Designing a nanobody against an Aha1-like domain

How does a binder grip a surface where acidic and basic side chains lie among aromatic and aliphatic ones? Covering nonpolar groups releases water, but every buried charge needs a partner. Our target, an Activator of Hsp90 ATPase homologue 1/2-like C-terminal domain-containing protein from the Bacteroidota/Chlorobiota group, posed that problem across helices, strands and loops.

Target sequence: MQHYDWSQFTKRIDINASLKDIFNAWSTQAGLEKWFLRTASFLTEEGKKRGKSDHVQQGDQYKWLWYGYSDDTAENGKVLDTNQVDTIQFSFAGDCIVTVTIKKEGGTHIVELTQSEIPTTDEAKAKYHLDCMAGWTFYLANLKSILESGPDLRNKNESLKGMLNS

Starting nanobody: QVQLQESGGGLVQAGGSLRLSCAASGYVSSITLTAWYRQAPGKEREFVAAINILGETVYADSVKGRFTISRDNAKNTVYLQMNSLKPEDTAVYYCAARVGWGRAGIEYWGQGTQVTVSS

Folding the sequences together gives this model.
């Protein structure tokens, strides 16, 4: 019987868009705000504000806010690496690492996301593995919707409670 | 602000059952995860079970197969059904609710409810 690896997970989604558009969606404040974040602020290592359409660089620090949550619910992290073409890596959910690679398979671009170095205590399985996997599954579907000219799937109606798409 | 109130604790014989409730009030729409912890006298608090917004659950090995966590969204209440109770399950049980994701999450705690399992 194969043992489940609680230290990482991988999600893959096909997206019918150019490599440039997909990479921009992950690598710029403006891009991230279209599908993932309410506010995707980046600072250089020296503390200078990154422009909204500028590609992020290794060492950039981020502060991310989501729709459906107050500004007190902020994720802070760093851009760990990028080749400026098809790969970006950032810290997430504490000391977890998220690696996004854009591949071409069968004439279609595939976004492959791996979250790794996830703590494997029972508490972390709930807080970082299952919770993050559910969130990434939804947001990758929203990325596909946005980049293929579909609707933004995020719930922005504050009167609705308990929605998975916030 | 989220406020949590546990109830359902008490004294029970070994092999018996109890159902704990965790009622949430305040800004409950932002809760992403609700969990039960327990702490016996002189011991560190330990994780018992959790349920997330999708209904996915995690259990500590010591309670798996005996305890079931569930949620009633209409009542903003999370339950812990405890079956086949053992004296080592004796502890104060705490409910915790998490608002937000990853490192950014904020946890709110209830005051706890005592569970005592007699042999």
């Amino acid at each position: 019987m194969q043992h489940y690896d609680w230290s990482q997970f991988t999600k893959r989604i096909d997206i019918n868009a150019s490599l440039k558009d997909i990479f921009n969606a992950w690598s710029t404040q403006a891009g991230l705000e279209k599908w993932f974040l309410r506010t995707a602020s980046f600072l250089t290592e020296e503390g200078k504000k990154r422009g909204k359409s500028d590609h992020v660089q290794q060492g950039d620090q981020y502060k991310w806010l989501w729709y459906g949550y107050s500004d007190d619910t902020a994720e802070n992290g760093k851009v760990l690496d990028t080749n400026q073409v098809d790969t970006i890596q950032f810290s997430f959910a504490g000391d977890c690492i998220v690696t996004v690679t854009i591949k071409k398979e069968g004439g279609t671009h595939i976004v492959e996301l791996t979250q790794s170095e996830i703590p494997t205590t029972d508490e972390a399985k709930a807080k970082y593995h299952l919770d993050c996997m559910a969130g990434w599954t939804f947001y990758l579907a929203n990325l596909k919707s946005i980049l293929e000219s579909g609707p933004d799937l995020r719930n922005k109606n504050e009167s609705l409670k308990g929605m998975l798409n916030s | 602000q989220v406020q949590l109130q546990e109830s359902g604790g008490g004294l029970v014989q070994a092999g018996g059952s109890l159902r704990l409730s965790c009622a949430a009030s305040g800004y409950v729409s932002s809760i992403t995860l609700t969990a039960w912890y327990r702490q016996a006298p002189g011991k560190e608090r330990e994780f018992v079970a959790a349920i997330n917004i999708l209904g996915e659950t995690v259990y500590a090995d010591s309670v798996k197969g005996r305890f079931t966590i569930s949620r009633d969204n209409a009542k903003n209440t999370v339950y812990l059904q405890m079956n086949s109770l053992k004296p080592e399950d004796t502890a104060v049980y705490y409910c915790a609710a998490r608002v937000g994701w990853g490192r950014a999450g904020i946890e709110y705690w209830g005051q706890g409810t005592q569970v005592t399992v007699s042999s």

Every structure and every effect on binding described here was computed, and none was measured. Each mutant was made from, and compared with, the best design so far, called the reference. Mutated residues belong to the nanobody and their contact partners to the target. Numbering is sequential along each chain, without an antibody scheme.

We began with Ala50Arg and Tyr59Asn in the binding loop CDR2, and Arg98Tyr and Ile106Ser in CDR3. Ala50 and Tyr59 had grazed target Ala126 and Asp122, respectively, while Arg98 lay against Lys127 and Ile106 against Asp72. The combination was predicted to be strongly deleterious. No reliable complex emerged, so contacts could not explain the loss.

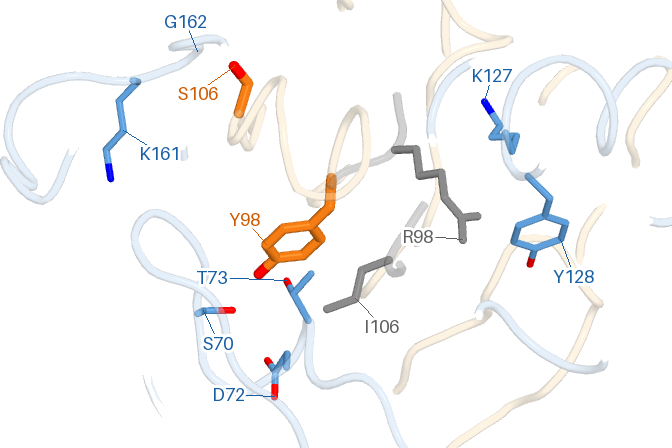
Arg98Tyr and Ile106Ser with target Asp72 and Lys127; old side chains are gray, new ones orange and target residues blue. Only one of the repeated predictions is pictured each time, with dashes for its possible hydrogen bonds; a bond that most other predictions lack is treated as absent in the text.

Next came Trp101Phe and Arg103Thr in CDR3, where the tryptophan had rested on target Asp131 and the arginine on Gly94. This pair was predicted to be beneficial and gave us a new reference. Phe101 settled among target Phe36, Trp66, Phe92, Trp136 and Tyr139, while Thr103 hydrogen-bonded to Glu75 through both backbone and side chain. The smaller ring probably fitted an aromatic pocket that tryptophan had missed, although neither mutation was tested alone.

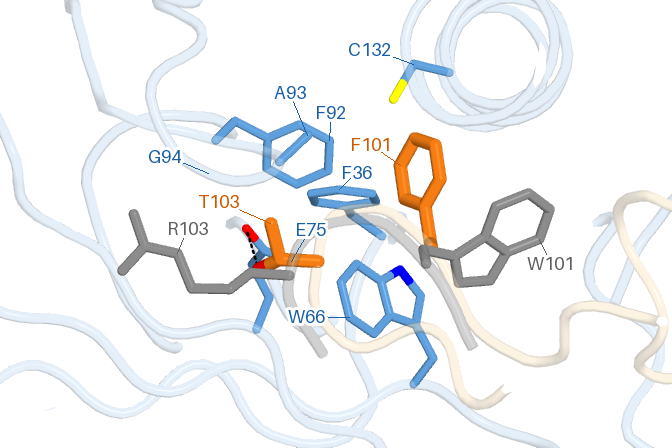
Trp101Phe and Arg103Thr with target Phe36, Trp66, Glu75 and Phe92.

To this we added Val58Leu, Gly100Leu and Glu107Asp. Val58 in CDR2 had touched target Lys125, Ala126 and Leu130. In CDR3, Gly100 had made only glancing contacts, and Glu107 had paired with Lys127 close to the acidic Glu123. Predicted to be strongly beneficial, all three were carried forward. Leu58 now also reached target Trp6, Leu100 covered Trp66 and Tyr69, and Asp107 kept the salt bridge without crowding Glu123. Greater nonpolar burial and less repulsion may both have helped.

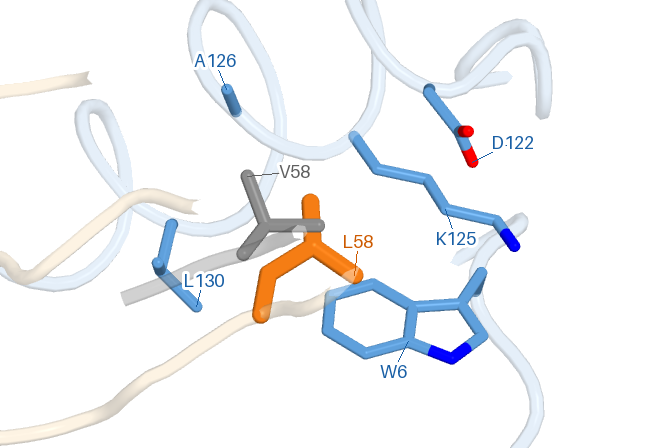
Val58Leu with target Trp6, Lys125, Ala126 and Leu130.

Thr32Asp in CDR1 and Glu56Asp in CDR2 replaced a threonine hydrogen-bonded to target Asp131 and a glutamate lying on Met133. The predicted effect was neutral, and the reference stood. Asp32 exchanged the hydrogen bond for a like-charged neighbor, and Asp56 scarcely reached the target, suggesting that neither original contact was essential.

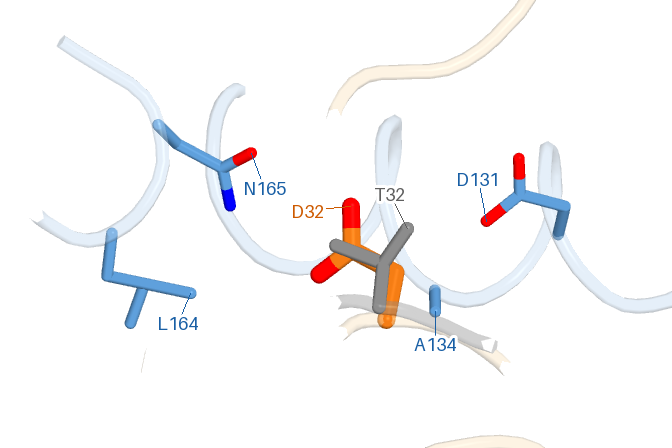
Thr32Asp with target Asp131 and Ala134.

Another mutant combined Leu33Val, Ala50Leu, Arg98Thr and Val99Gly. Leu33 in CDR1 had covered target Ala126, Leu130 and Asp131, with Ala50 brushing the same helix. Arg98 had formed a salt bridge to Asp131, and Val99 had leaned on Tyr69. The prediction was strongly deleterious, with no dependable binding geometry. Trimming several contacting side chains may have removed too much support.

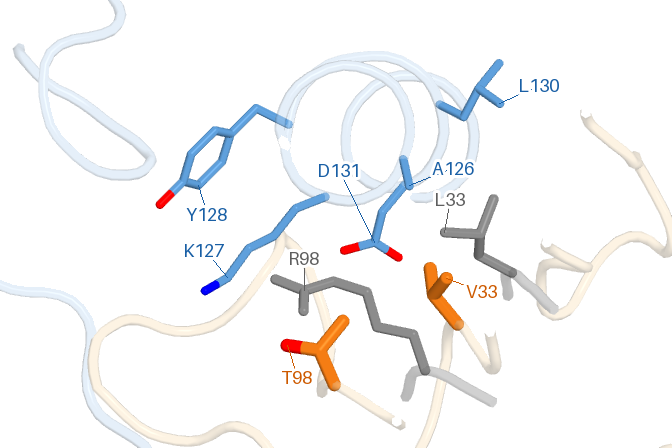
Arg98Thr and Leu33Val with target Ala126, Lys127, Leu130 and Asp131.

What about changing shape at constant size, with Leu54Ile and Leu100Ile? Leu54 in CDR2 had touched target Ala134 and Thr137, and Leu100 had touched Trp66 and Tyr69. These mutations were predicted to be deleterious. Ile100 kept its partners, but Ile54 lost Thr137, and binder Arg98 no longer packed against Asp131. Branching nearer the backbone may have cost position 54 some reach.

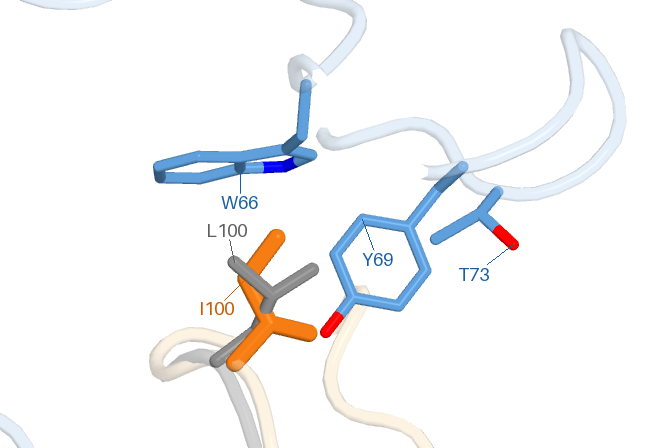
Leu100Ile with target Trp66, Tyr69 and Thr73.

Glu56Val and Val99Pro altered residues that had rested on target Met133 and Tyr69, respectively. Together they were predicted to be deleterious. Val56 shifted to Leu130, while Pro99 stayed on Tyr69 and gained a backbone hydrogen bond to it. Those contacts offered no clear explanation.

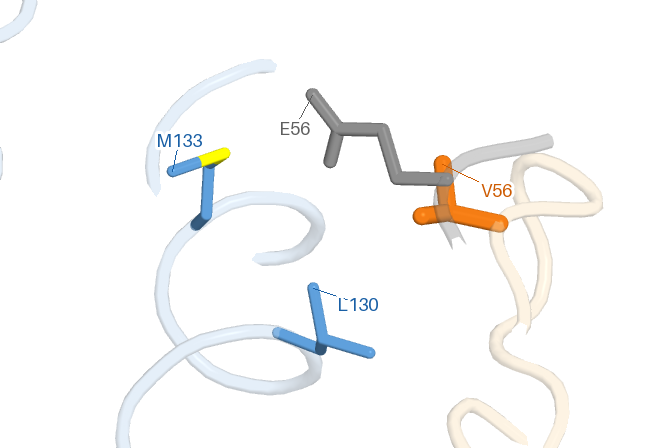
Glu56Val with target Leu130 and Met133.

Then came Leu58Ala, Leu100Phe and Thr103Asn. Leu58 had spanned target Trp6, Lys125, Ala126 and Leu130, Leu100 had covered Trp66 and Tyr69, and Thr103 had bonded to Glu75. A strongly deleterious effect was predicted. Ala58 lost Lys125 and Ala126, and Asn103 traded the side-chain bond to Glu75 for one to Tyr128. Phe100 reached Tyr139, but its binder neighbor Phe101 lost Phe36. Thinner helix packing and a disturbed pocket were both plausible causes.

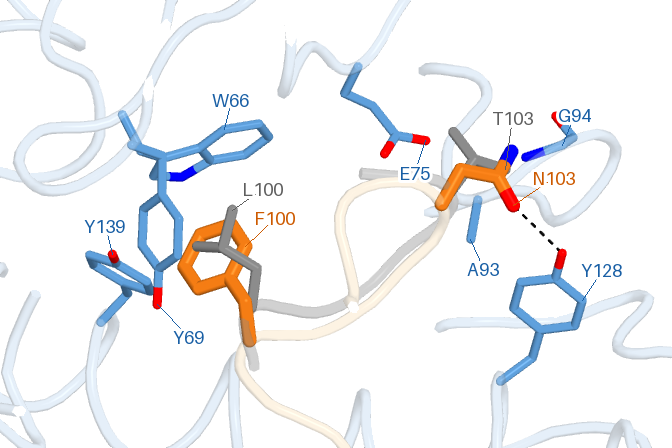
Thr103Asn and Leu100Phe with target Trp66, Glu75, Tyr128 and Tyr139.

Asn52Phe, Phe101Leu and Gly102Leu followed. Asn52 in CDR2 had hydrogen-bonded to the backbone of target Leu130, Phe101 had filled the aromatic pocket, and Gly102 had skimmed Phe92 and Ala93. This set was predicted to be strongly deleterious, and the nanobody could not be placed reliably. The lost hydrogen-bonding group, the lost ring or the added bulk could each have been responsible.

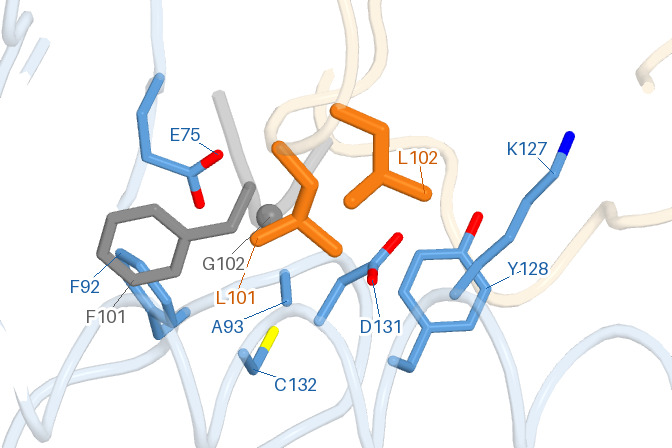
Phe101Leu and Gly102Leu with target Phe92, Ala93 and Cys132.

Within CDR3 we tried Gly102Met, Ala104Tyr and Asp107Asn. Gly102 had lightly touched the pocket's edge, Ala104 had contacted target Trp66, Ala74 and Glu75, and Asp107 had paired with Lys127. The predicted result was strongly deleterious. Met102 reached Phe36, Trp66 and Phe92, and Tyr104 moved to Ala93, Gly94 and Tyr128. However, the salt bridge vanished, and binder Leu33 and Asn52 lost their packing on Leu130. The bulkier loop may have shifted the nanobody along the helix.

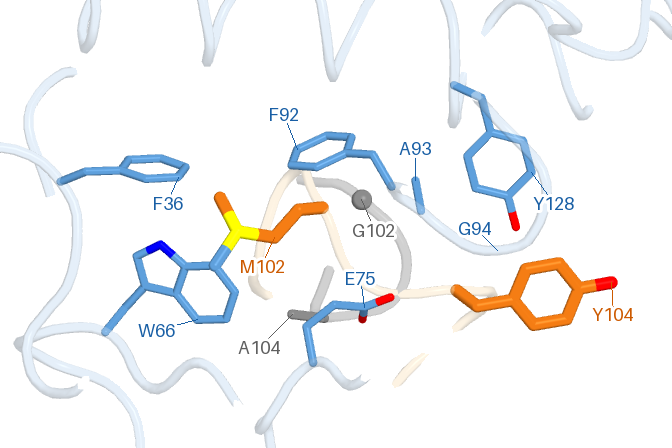
Gly102Met and Ala104Tyr with target Phe36, Trp66, Phe92 and Tyr128.

Thr32Asp and Glu56Asp returned alongside Ile53Ser and Thr103Ser. Thr32 had bonded to target Asp131 and Thr103 to Glu75, Glu56 had touched Met133, and Ile53 in CDR2 had grazed Ala134 and Leu164. This mutant was predicted to be beneficial and became the reference. Ser103 kept the Glu75 bonds and added one to the Gly94 backbone, while Ser53 made little contact. Since the aspartates had been neutral earlier, the serines were the likelier contributors, perhaps through that bond or the removal of a poorly buried isoleucine.

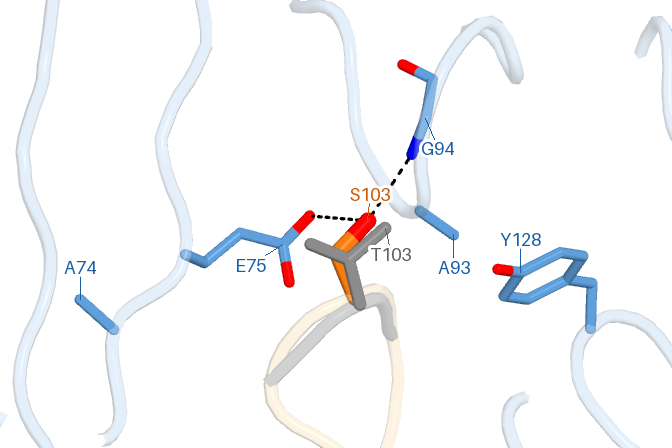
Thr103Ser with target Glu75, Ala93 and Gly94.

Leu100Lys and Gly102Trp changed the leucine on target Trp66 and Tyr69 and the glycine beside Phe92. They were predicted to be strongly deleterious, yielding no trustworthy complex. A charge on a nonpolar patch could have been costly, as could a large ring in a tight space.

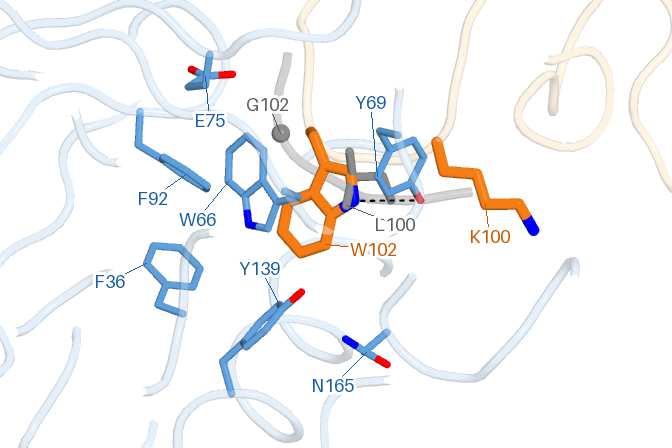
Gly102Trp and Leu100Lys with target Trp66, Tyr69 and Phe92.

We turned to Ser29Lys, Thr57Asp and Leu100Ile. Ser29 in CDR1 had hydrogen-bonded to the backbone of target Gly162, Met163 and Leu164, Thr57 in CDR2 had brushed Trp6 and Leu130, and Leu100 had covered Trp66 and Tyr69. The set was predicted to be neutral and was not kept. Lys29 found Tyr67, Tyr69 and Ser166, while binder Ser30 took over bonding to Leu164, possibly compensating. Asp57 stayed peripheral and Ile100 held its contacts, hinting that Leu54Ile had caused the earlier isoleucine penalty.

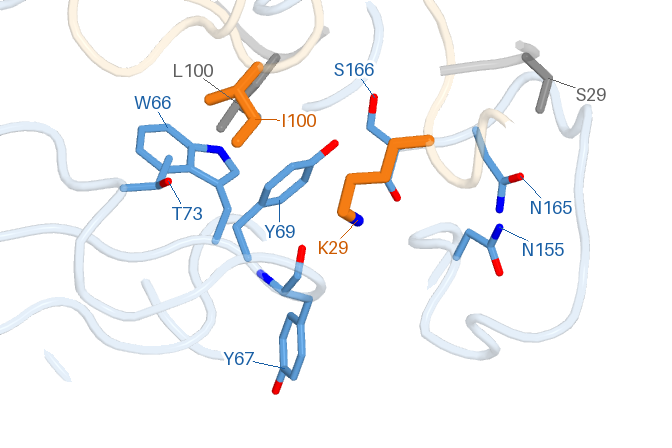
Ser29Lys and Leu100Ile with target Trp66, Tyr67, Tyr69 and Ser166, the old binder superimposed on the new pose.

Asp32Thr and Ser103Arg restored two starting residues. Asp32 had sat on target Ala134 near Asp131, and Ser103 had bonded to Glu75 and Gly94. With a neutral prediction, the reference remained. Thr32 regained its Asp131 hydrogen bond, and Arg103 kept the backbone bond to Glu75 while lying against Ala93 and Gly94. Either the effects canceled, or both positions were tolerant.

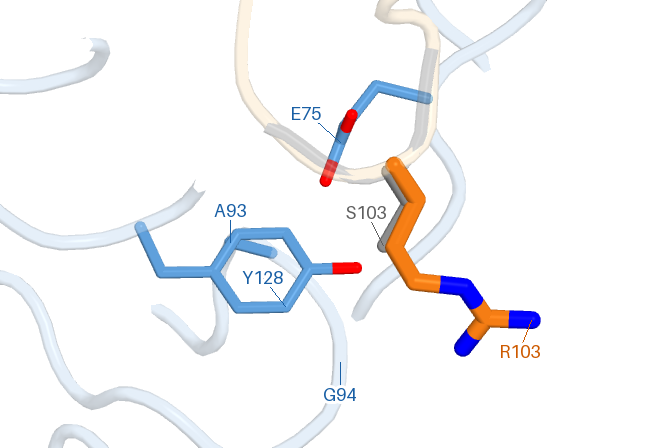
Ser103Arg with target Glu75, Ala93 and Gly94.

Gly26His, Tyr27His and Ser29His in CDR1 came with Leu100Phe. The old CDR1 residues had lain along the target loop from Lys161 to Leu164, and Leu100 on Trp66 and Tyr69. This combination was predicted to be deleterious. His26 made no lasting contact, His27 preserved the tyrosine's contacts, and His29 lost the serine's hydrogen bonds. Phe100 again reached Tyr139. The missing bonds or the larger ring may have been to blame.

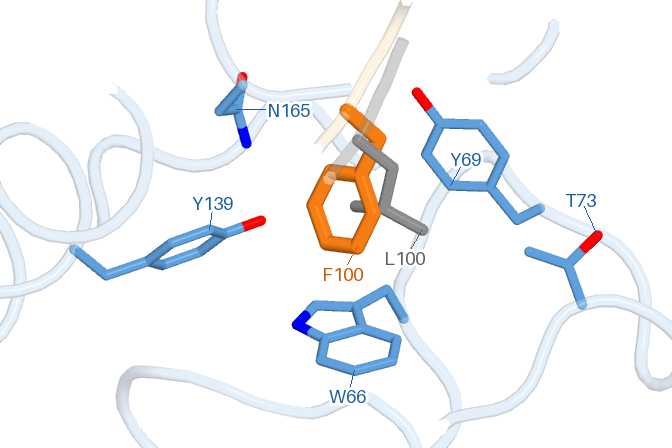
Leu100Phe with target Trp66, Tyr69 and Tyr139.

Another mutant carried Asp32Trp, Leu33Val, Leu100Arg and Ile106Val. Asp32 and Leu33 had met the target helix around Asp131, Leu100 had touched Trp66 and Tyr69, and Ile106 had touched Tyr69 and Thr73. The mutations were predicted to be strongly deleterious. Trp32 gained Gly135 and Phe138, and Val33 and Arg100 retained the old partners, but Val106 lost steady contact. Binder Asp107 also lost its salt bridge, and Ser103 its Gly94 bond, suggesting that CDR3 had been unsettled.

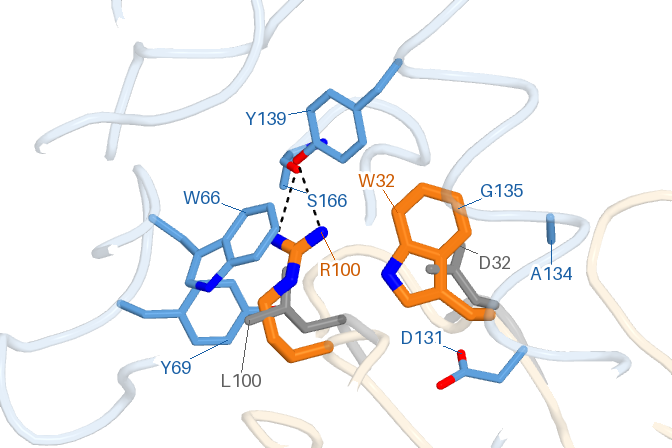
Asp32Trp and Leu100Arg with target Trp66, Tyr69, Ala134 and Gly135.

The best design therefore carried Thr32Asp, Ile53Ser, Glu56Asp, Val58Leu, Gly100Leu, Trp101Phe, Arg103Ser and Glu107Asp. It was predicted to bind far better than the starting nanobody, with a confidently modeled interface.

Final sequence: QVQLQESGGGLVQAGGSLRLSCAASGYVSSIDLTAWYRQAPGKEREFVAAINSLGDTLYADSVKGRFTISRDNAKNTVYLQMNSLKPEDTAVYYCAARVLFGSAGIDYWGQGTQVTVSS

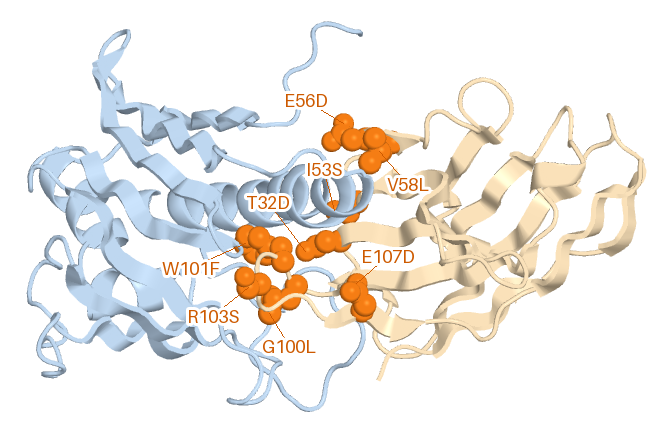
The final complex, with the target pale blue, the binder pale orange and side chains that differ from the start as orange spheres.

So what did this target want? The predictions favored a CDR3 with Phe101 in the aromatic pocket and an aliphatic residue at 100 over target Trp66 and Tyr69. They favored backbone hydrogen bonds from positions 103 and 104 to Glu75, with some freedom in side chain 103, and a short acid at 107 facing Lys127. Along the target's helical face, they favored binder leucines at 33, 54 and 58, supported by Asn52 bonding to the Leu130 backbone and Arg98 pairing with Asp131.

They disfavored every mutant that enlarged binder Gly102, put a positive charge or aromatic ring at 100, or shortened Leu33 or Leu58. Because mutations always came in groups, these preferences remained inferences, but new contacts from bulky side chains repeatedly failed to make up for those lost elsewhere.